# Reading a minibinder interface, one variant at a time

The target is a CSD domain-containing protein from Ligilactobacillus agilis: MLTGVIDTFETEKGYGFIKPDDSRDKVFMYYTALKQGDFKTLSPGQKVKFLIMEGKKGPQAVMVELID

The starting design is a 90-residue minibinder: DSYLSFDEVREQMQNFIENFDPDRDPEDIVEEFLSKFIEFLQQVPSEHAPSELEKIAKDILREIFNLLKKKLGNDKIRLFIEDGRISFSV

Structure prediction before any mutation:
Amino acid sequence: MLTGVIDTFETEKGYGFIKPDDSRDKVFMYYTALKQGDFKTLSPGQKVKFLIMEGKKGPQAVMVELID
Amino acid sequence: DSYLSFDEVREQMQNFIENFDPDRDPEDIVEEFLSKFIEFLQQVPSEHAPSELEKIAKDILREIFNLLKKKLGNDKIRLFIEDGRISFSV
């Protein structure tokens, strides 16, 4: 699992970005990628672990879990 | 707040393979396949032996992906799993 922080999350639209700890490139995230919890409470700076799924629109984060 | 077993994930993915629109772009089908797999896998409890759960999940993914390849009739489609990344080529 990769680690990073929530960079931005637009709760009204249901998507945002993660800033990986090991990369300067941000990774897109849909709200459905959040494994547990309420996506409406996501905020910048929250620590997460995740996987990256490559797709034709580029990489996206999946299996996202909040970690303290 | 429903939980799935690995057998139920396998069944759901078999249903996907049986029901997708064959006229769709194969790359879109594979991408949706992976997205559905991850969505169902997120519903499997992860409190026991995380490394063993990851191995079982990888084995299921490879098994069901091979069935997808047969259904699409394209043995050149490849799945790649490395360093926290999942990707494919068509």

The binder's second strand pairs with the target strand carrying Ile52 and Glu54. Its second helix lies against target Gly55 and Lys56 at one end, and Thr32, Val62 and Met63 at the other. All structures and outcomes here come from computation, not measurement. Every substitution is in the binder, and each variant is built on and compared with the current lead, the best design so far.

## R85M

What happens with methionine in the second strand? Binding is predicted to weaken. Binder Arg85 rests on target Ile52 and forms a salt bridge with Glu54. Methionine touches both but has no charge, so the lost bridge is a likely cause.

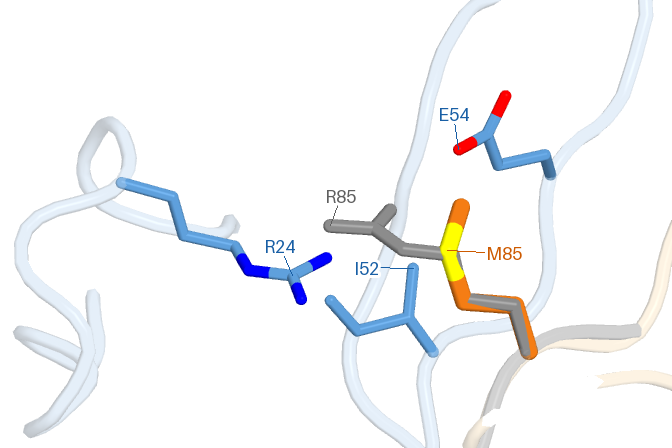
R85M near target Arg24, Ile52 and Glu54, with the old side chain gray, the new one orange and target residues blue. Only one of the repeated predictions is pictured each time, with dashes for its possible hydrogen bonds; the text counts only contacts that most of the models share.

## G84R and I86P

How do a loop arginine and a strand proline fare together? They are predicted to weaken binding greatly, leaving no reliable placement on the target. In the lead, binder Gly84 makes a backbone hydrogen bond with target Ile52, and Ile86 bonds likewise with Ile52 and Glu54. Proline lacks the amide hydrogen used in strand pairing and arginine adds bulk, so either could be responsible.

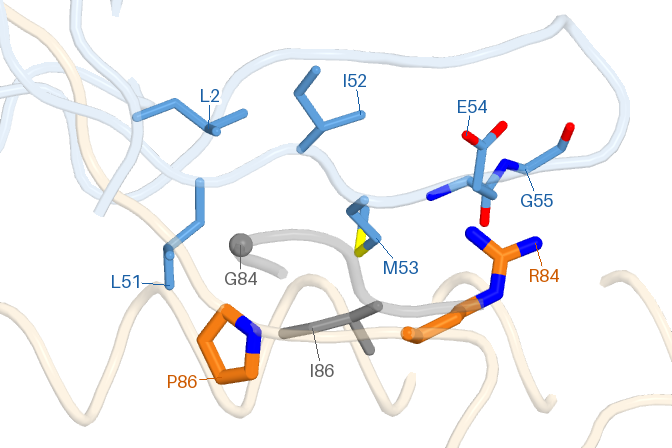
G84R and I86P, laid onto the lead's pose, near target Leu51, Ile52, Met53 and Glu54.

## G84S

What about serine alone at this loop position? Predicted binding weakens, and the pose becomes uncertain. Binder Gly84 reaches target Ile52 through its backbone, and may need glycine's small size or flexibility to do so.

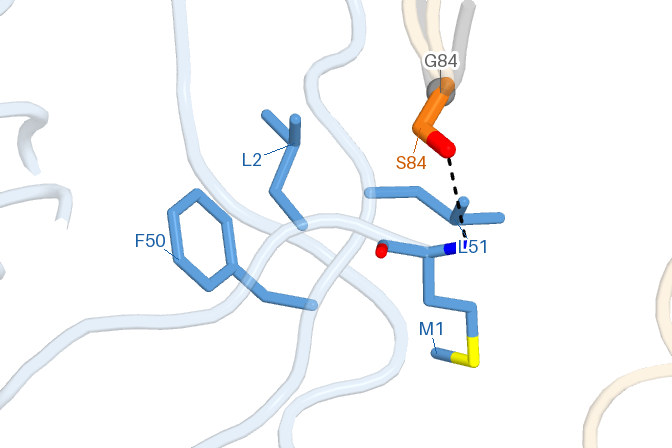
G84S near target Met1, Leu2, Phe50 and Leu51.

## L41M and I86Q

What follows from methionine in the second helix and glutamine in the strand? A large weakening is predicted, with no dependable pose. Binder Leu41 only grazes target Met63 in the lead, while Ile86 pairs with Ile52 and Glu54. A polar side chain might unsettle that strand, but the two effects cannot be separated.

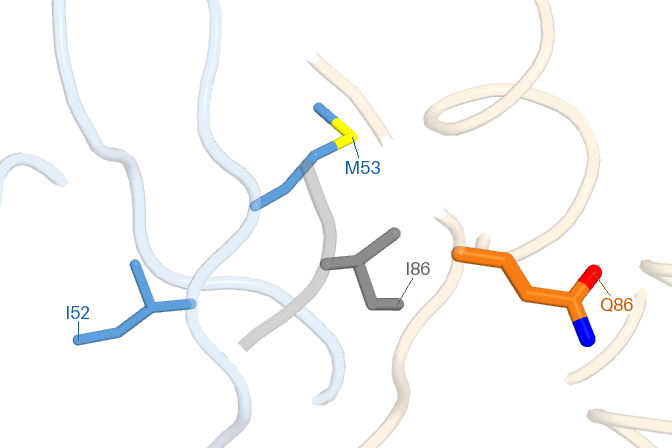
I86Q, laid onto the lead's pose, near target Ile52 and Met53.

## D83I

How does isoleucine do just before binder Gly84? It is predicted to weaken binding sharply, and the binder finds no clear position. Its Asp83 hardly reaches target Leu2, so contacts do not explain this. Perhaps a branched, hydrophobic residue suits the loop's shape poorly.

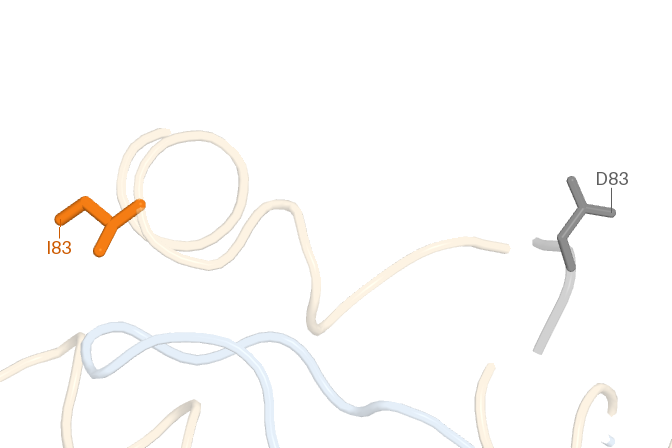
D83I, laid onto the lead's pose, with no target residue close enough to draw.

## E31Q

Does removing a charge from the second helix matter? Predicted binding is essentially unchanged. Binder Glu31 lies against target Gly55 and Lys56, whereas glutamine hydrogen-bonds to the Lys56 backbone. Binder Ile38 also loses contact with target Met63. The charge seems dispensable in this setting, and the lead stays.

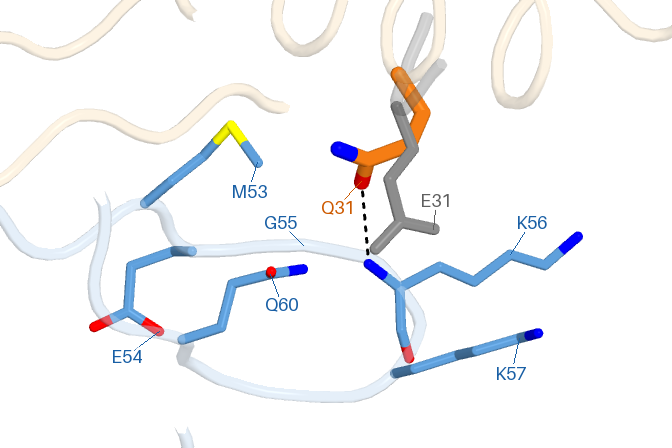
E31Q near target Gly55, Lys56, Lys57 and Gln60.

## L53S

What does serine do in the third helix? It is predicted to strengthen binding, and this variant becomes the current lead. Neither leucine nor serine at binder position 53 touches the target consistently, so the contacts offer no explanation. An indirect effect on how the helix sits is possible.

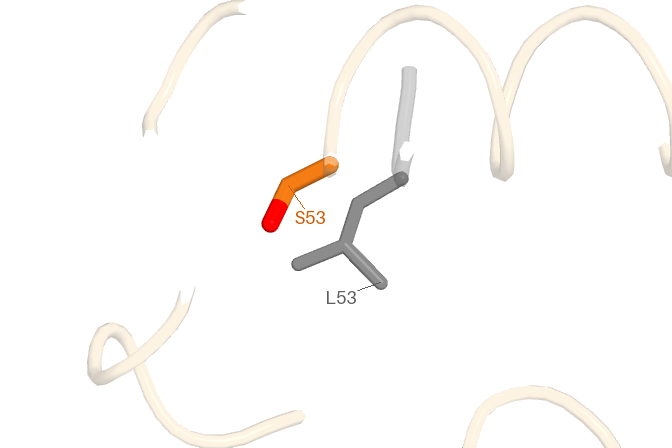
L53S, with no target residue close enough to draw.

## I38L and G84K

How does a helix leucine combine with a loop lysine? Binding is predicted to be much weaker, with no trustworthy pose. In the lead, binder Ile38 nestles against target Val62 and Met63, and Gly84 bonds with Ile52. Given the serine result, lysine is a reasonable suspect, but leucine is not tested alone.

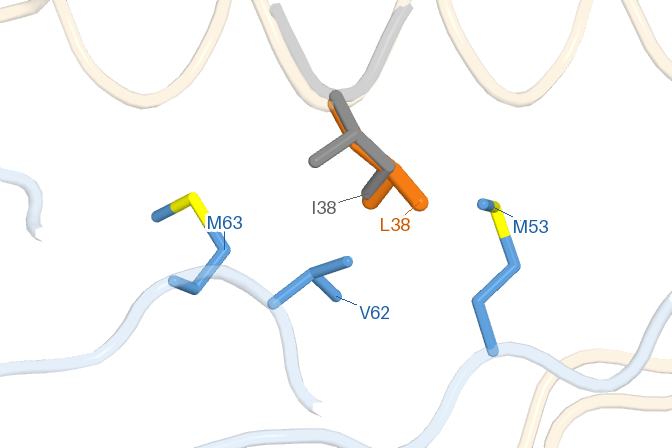
I38L, laid onto the lead's pose, near target Met53, Val62 and Met63.

## Q42R and S46N

What comes of changing the second helix's end and the following loop? The pair is predicted to weaken binding. Binder Gln42 hydrogen-bonds to the backbones of target Thr32 and Met63, and touches Ala33 and Met63. Arginine bonds to the Thr32 and Leu34 backbones instead and still touches Met63. Meanwhile, binder Ser46 bonds with target Glu65, but Asn46 turns to Lys35. Either change of partners could be costly.

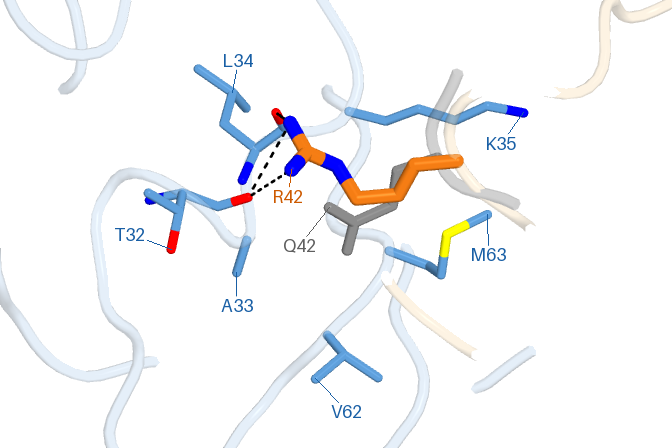
Q42R near target Thr32, Ala33, Leu34, Lys35 and Met63.

## G84A

What difference does one methyl group make in the loop? The prediction is weaker binding. Binder Ala84 keeps the backbone bond to target Ile52 and adds contact with Met1 and Leu2. More contact need not mean a better fit, since the methyl may crowd this corner or strain the loop.

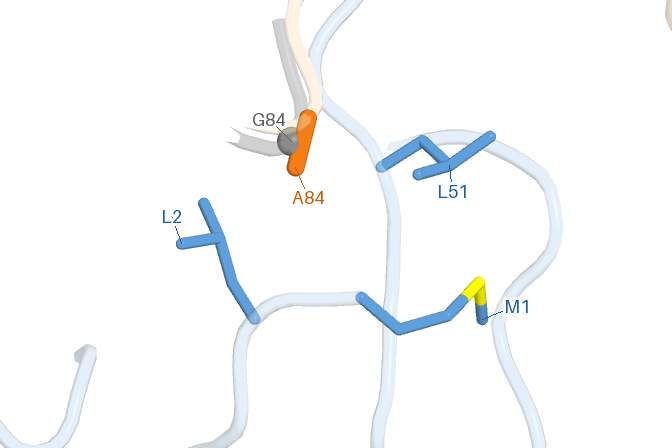
G84A near target Met1, Leu2 and Leu51.

## L41Y

How does an aromatic ring fare in the second helix? Tyrosine is predicted to weaken binding. Binder Leu41 now rests on target Met63, and Tyr41 does the same. The contacts leave the result unexplained, though the larger ring may fit less comfortably.

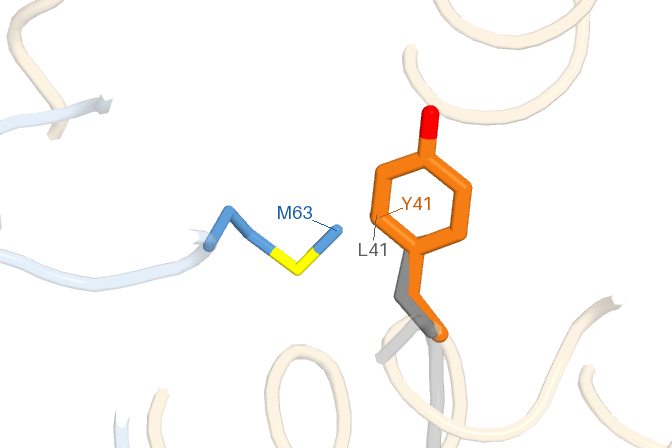
L41Y beside target Met63.

## D83K

What if the charge at binder position 83 is reversed? Predicted binding holds about level, so the lead is kept. Lysine, like aspartate, only brushes target Leu2. The earlier isoleucine result therefore probably reflects shape or hydrophobicity more than a need for negative charge.

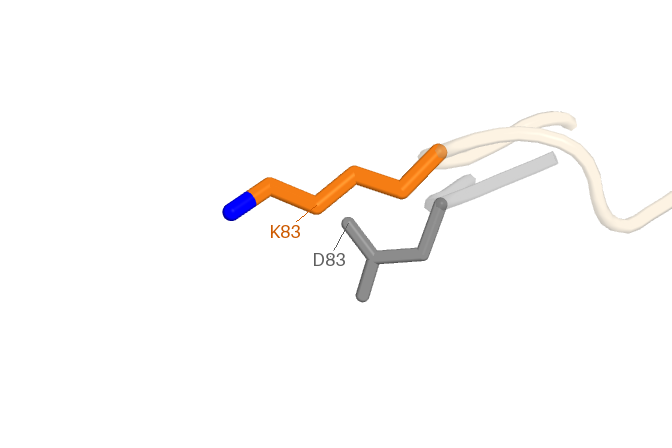
D83K, with no target residue close enough to draw.

## E31D

What happens when this helix acid is one carbon shorter? Binding is predicted to strengthen, making this the current lead, with L53S retained. Binder Glu31 touches target Gly55 and Lys56, and in the preceding lead also bonds to the Lys56 backbone. Aspartate keeps both Lys56 interactions and lets go of Gly55, while binder Ile38 shifts from target Met63 to Met53. Since equally long glutamine makes little difference, the shorter reach may let the helix settle better.

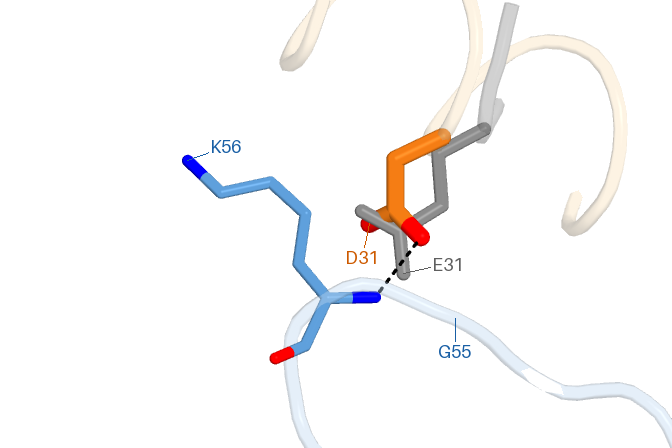
E31D near target Gly55 and Lys56.

## Q42E and D83G

How do a helix glutamate and a loop glycine perform? Together they are predicted to strengthen binding, and both join the current lead. Binder Glu42 hydrogen-bonds to target Thr32 and rests against it, giving up glutamine's contacts with Ala33 and Met63. Gly83 has no lasting target contact.

Elsewhere, binder Asp31 trades its bond to the target Lys56 backbone for a salt bridge with Lys57. Binder Phe37 gains target Met53 and Ile38 gains Gln60, while Leu41 leaves Met63 and Arg85 leaves Ile52. The binder appears to reseat itself, though neither substitution can be credited alone.

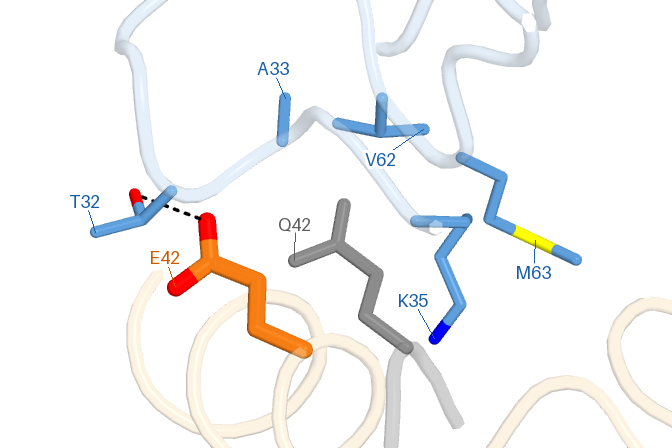
Q42E near target Thr32, Ala33, Lys35, Val62 and Met63.

## S46L

What does leucine do in the loop after the second helix? It leaves predicted binding about the same and is not carried forward. Binder Ser46 now touches target Gln36, and leucine extends that contact to Lys35 and Glu65. These polar neighbors probably offer little reward for a hydrophobic side chain.

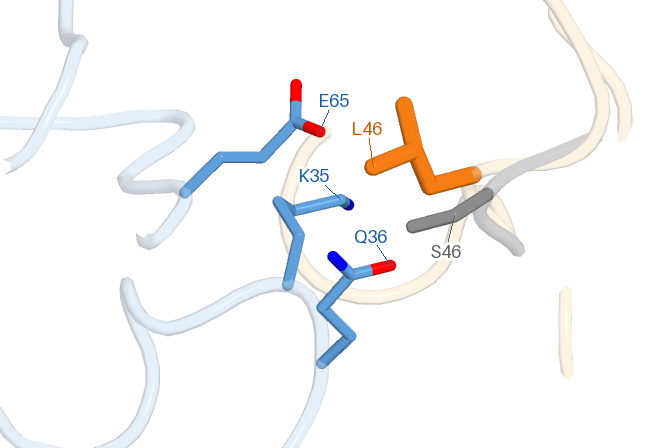
S46L near target Lys35, Gln36 and Glu65.

## G84Q

How does glutamine fare beside the new binder Gly83? It is predicted to weaken binding severely. Binder Gln84 keeps the backbone bond to target Ile52 and presses against Met1, Leu2 and Leu51. Binder Glu42 gains target Ala33 and Arg85 regains Ile52, but Ser46 loses Gln36 and Pro50 loses Met1. Making room for a side chain here may displace other parts of the interface.

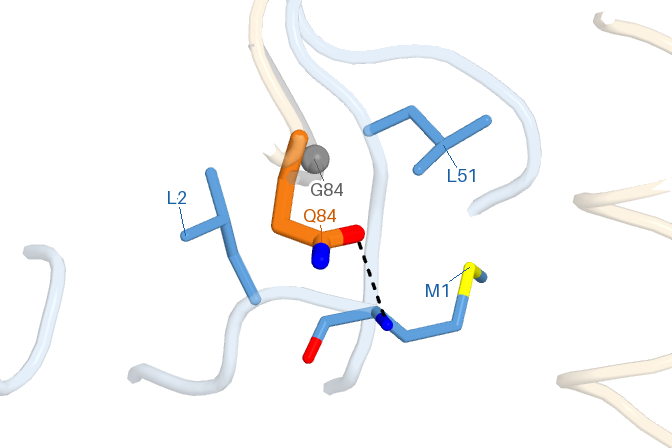
G84Q near target Met1, Leu2 and Leu51.

## What this target wants

The best design carries E31D, Q42E, L53S and D83G: DSYLSFDEVREQMQNFIENFDPDRDPEDIVDEFLSKFIEFLEQVPSEHAPSESEKIAKDILREIFNLLKKKLGNDKIRLFIEGGRISFSV

It is predicted to bind far more strongly than the start, with a confidently modelled interface.

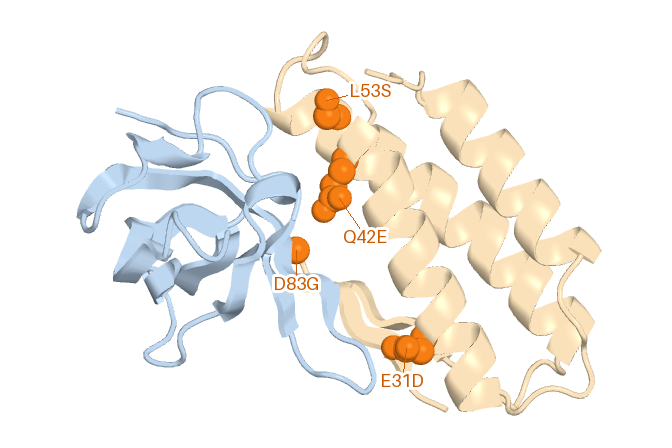
The final complex, with the target pale blue, the binder pale orange and side chains that differ from the start as orange spheres.

The predictions favor an intact strand pairing, with the backbones of binder Gly84, Ile86 and Phe88 bonded to target Ile52 and Glu54. Position 84 does best as glycine, and arginine is preferred over methionine at 85, where it finally forms a salt bridge with target Asp22.

Along the second helix, the favored design sets hydrophobic Leu34, Phe37 and Ile38 against target Met53, with Ile38 also reaching Gln60 and Val62. Acids flank this patch: binder Glu27 and the short Asp31 pair with target Lys56 and Lys57, and Glu42 bonds with Thr32. The third helix adds binder Pro50 and Glu54 against target Met1, and Ala57 against Met63. Serine is favored at binder position 53, while Gly83 and Glu42 are supported only as a pair.

The predictions argue against a side chain at binder position 84, isoleucine at 83 and tyrosine at 41. Proline or glutamine at 86 and arginine at 42 are also suspect, although each appears only alongside another substitution. Extra contact alone, as at 46 and 84, brings no predicted gain.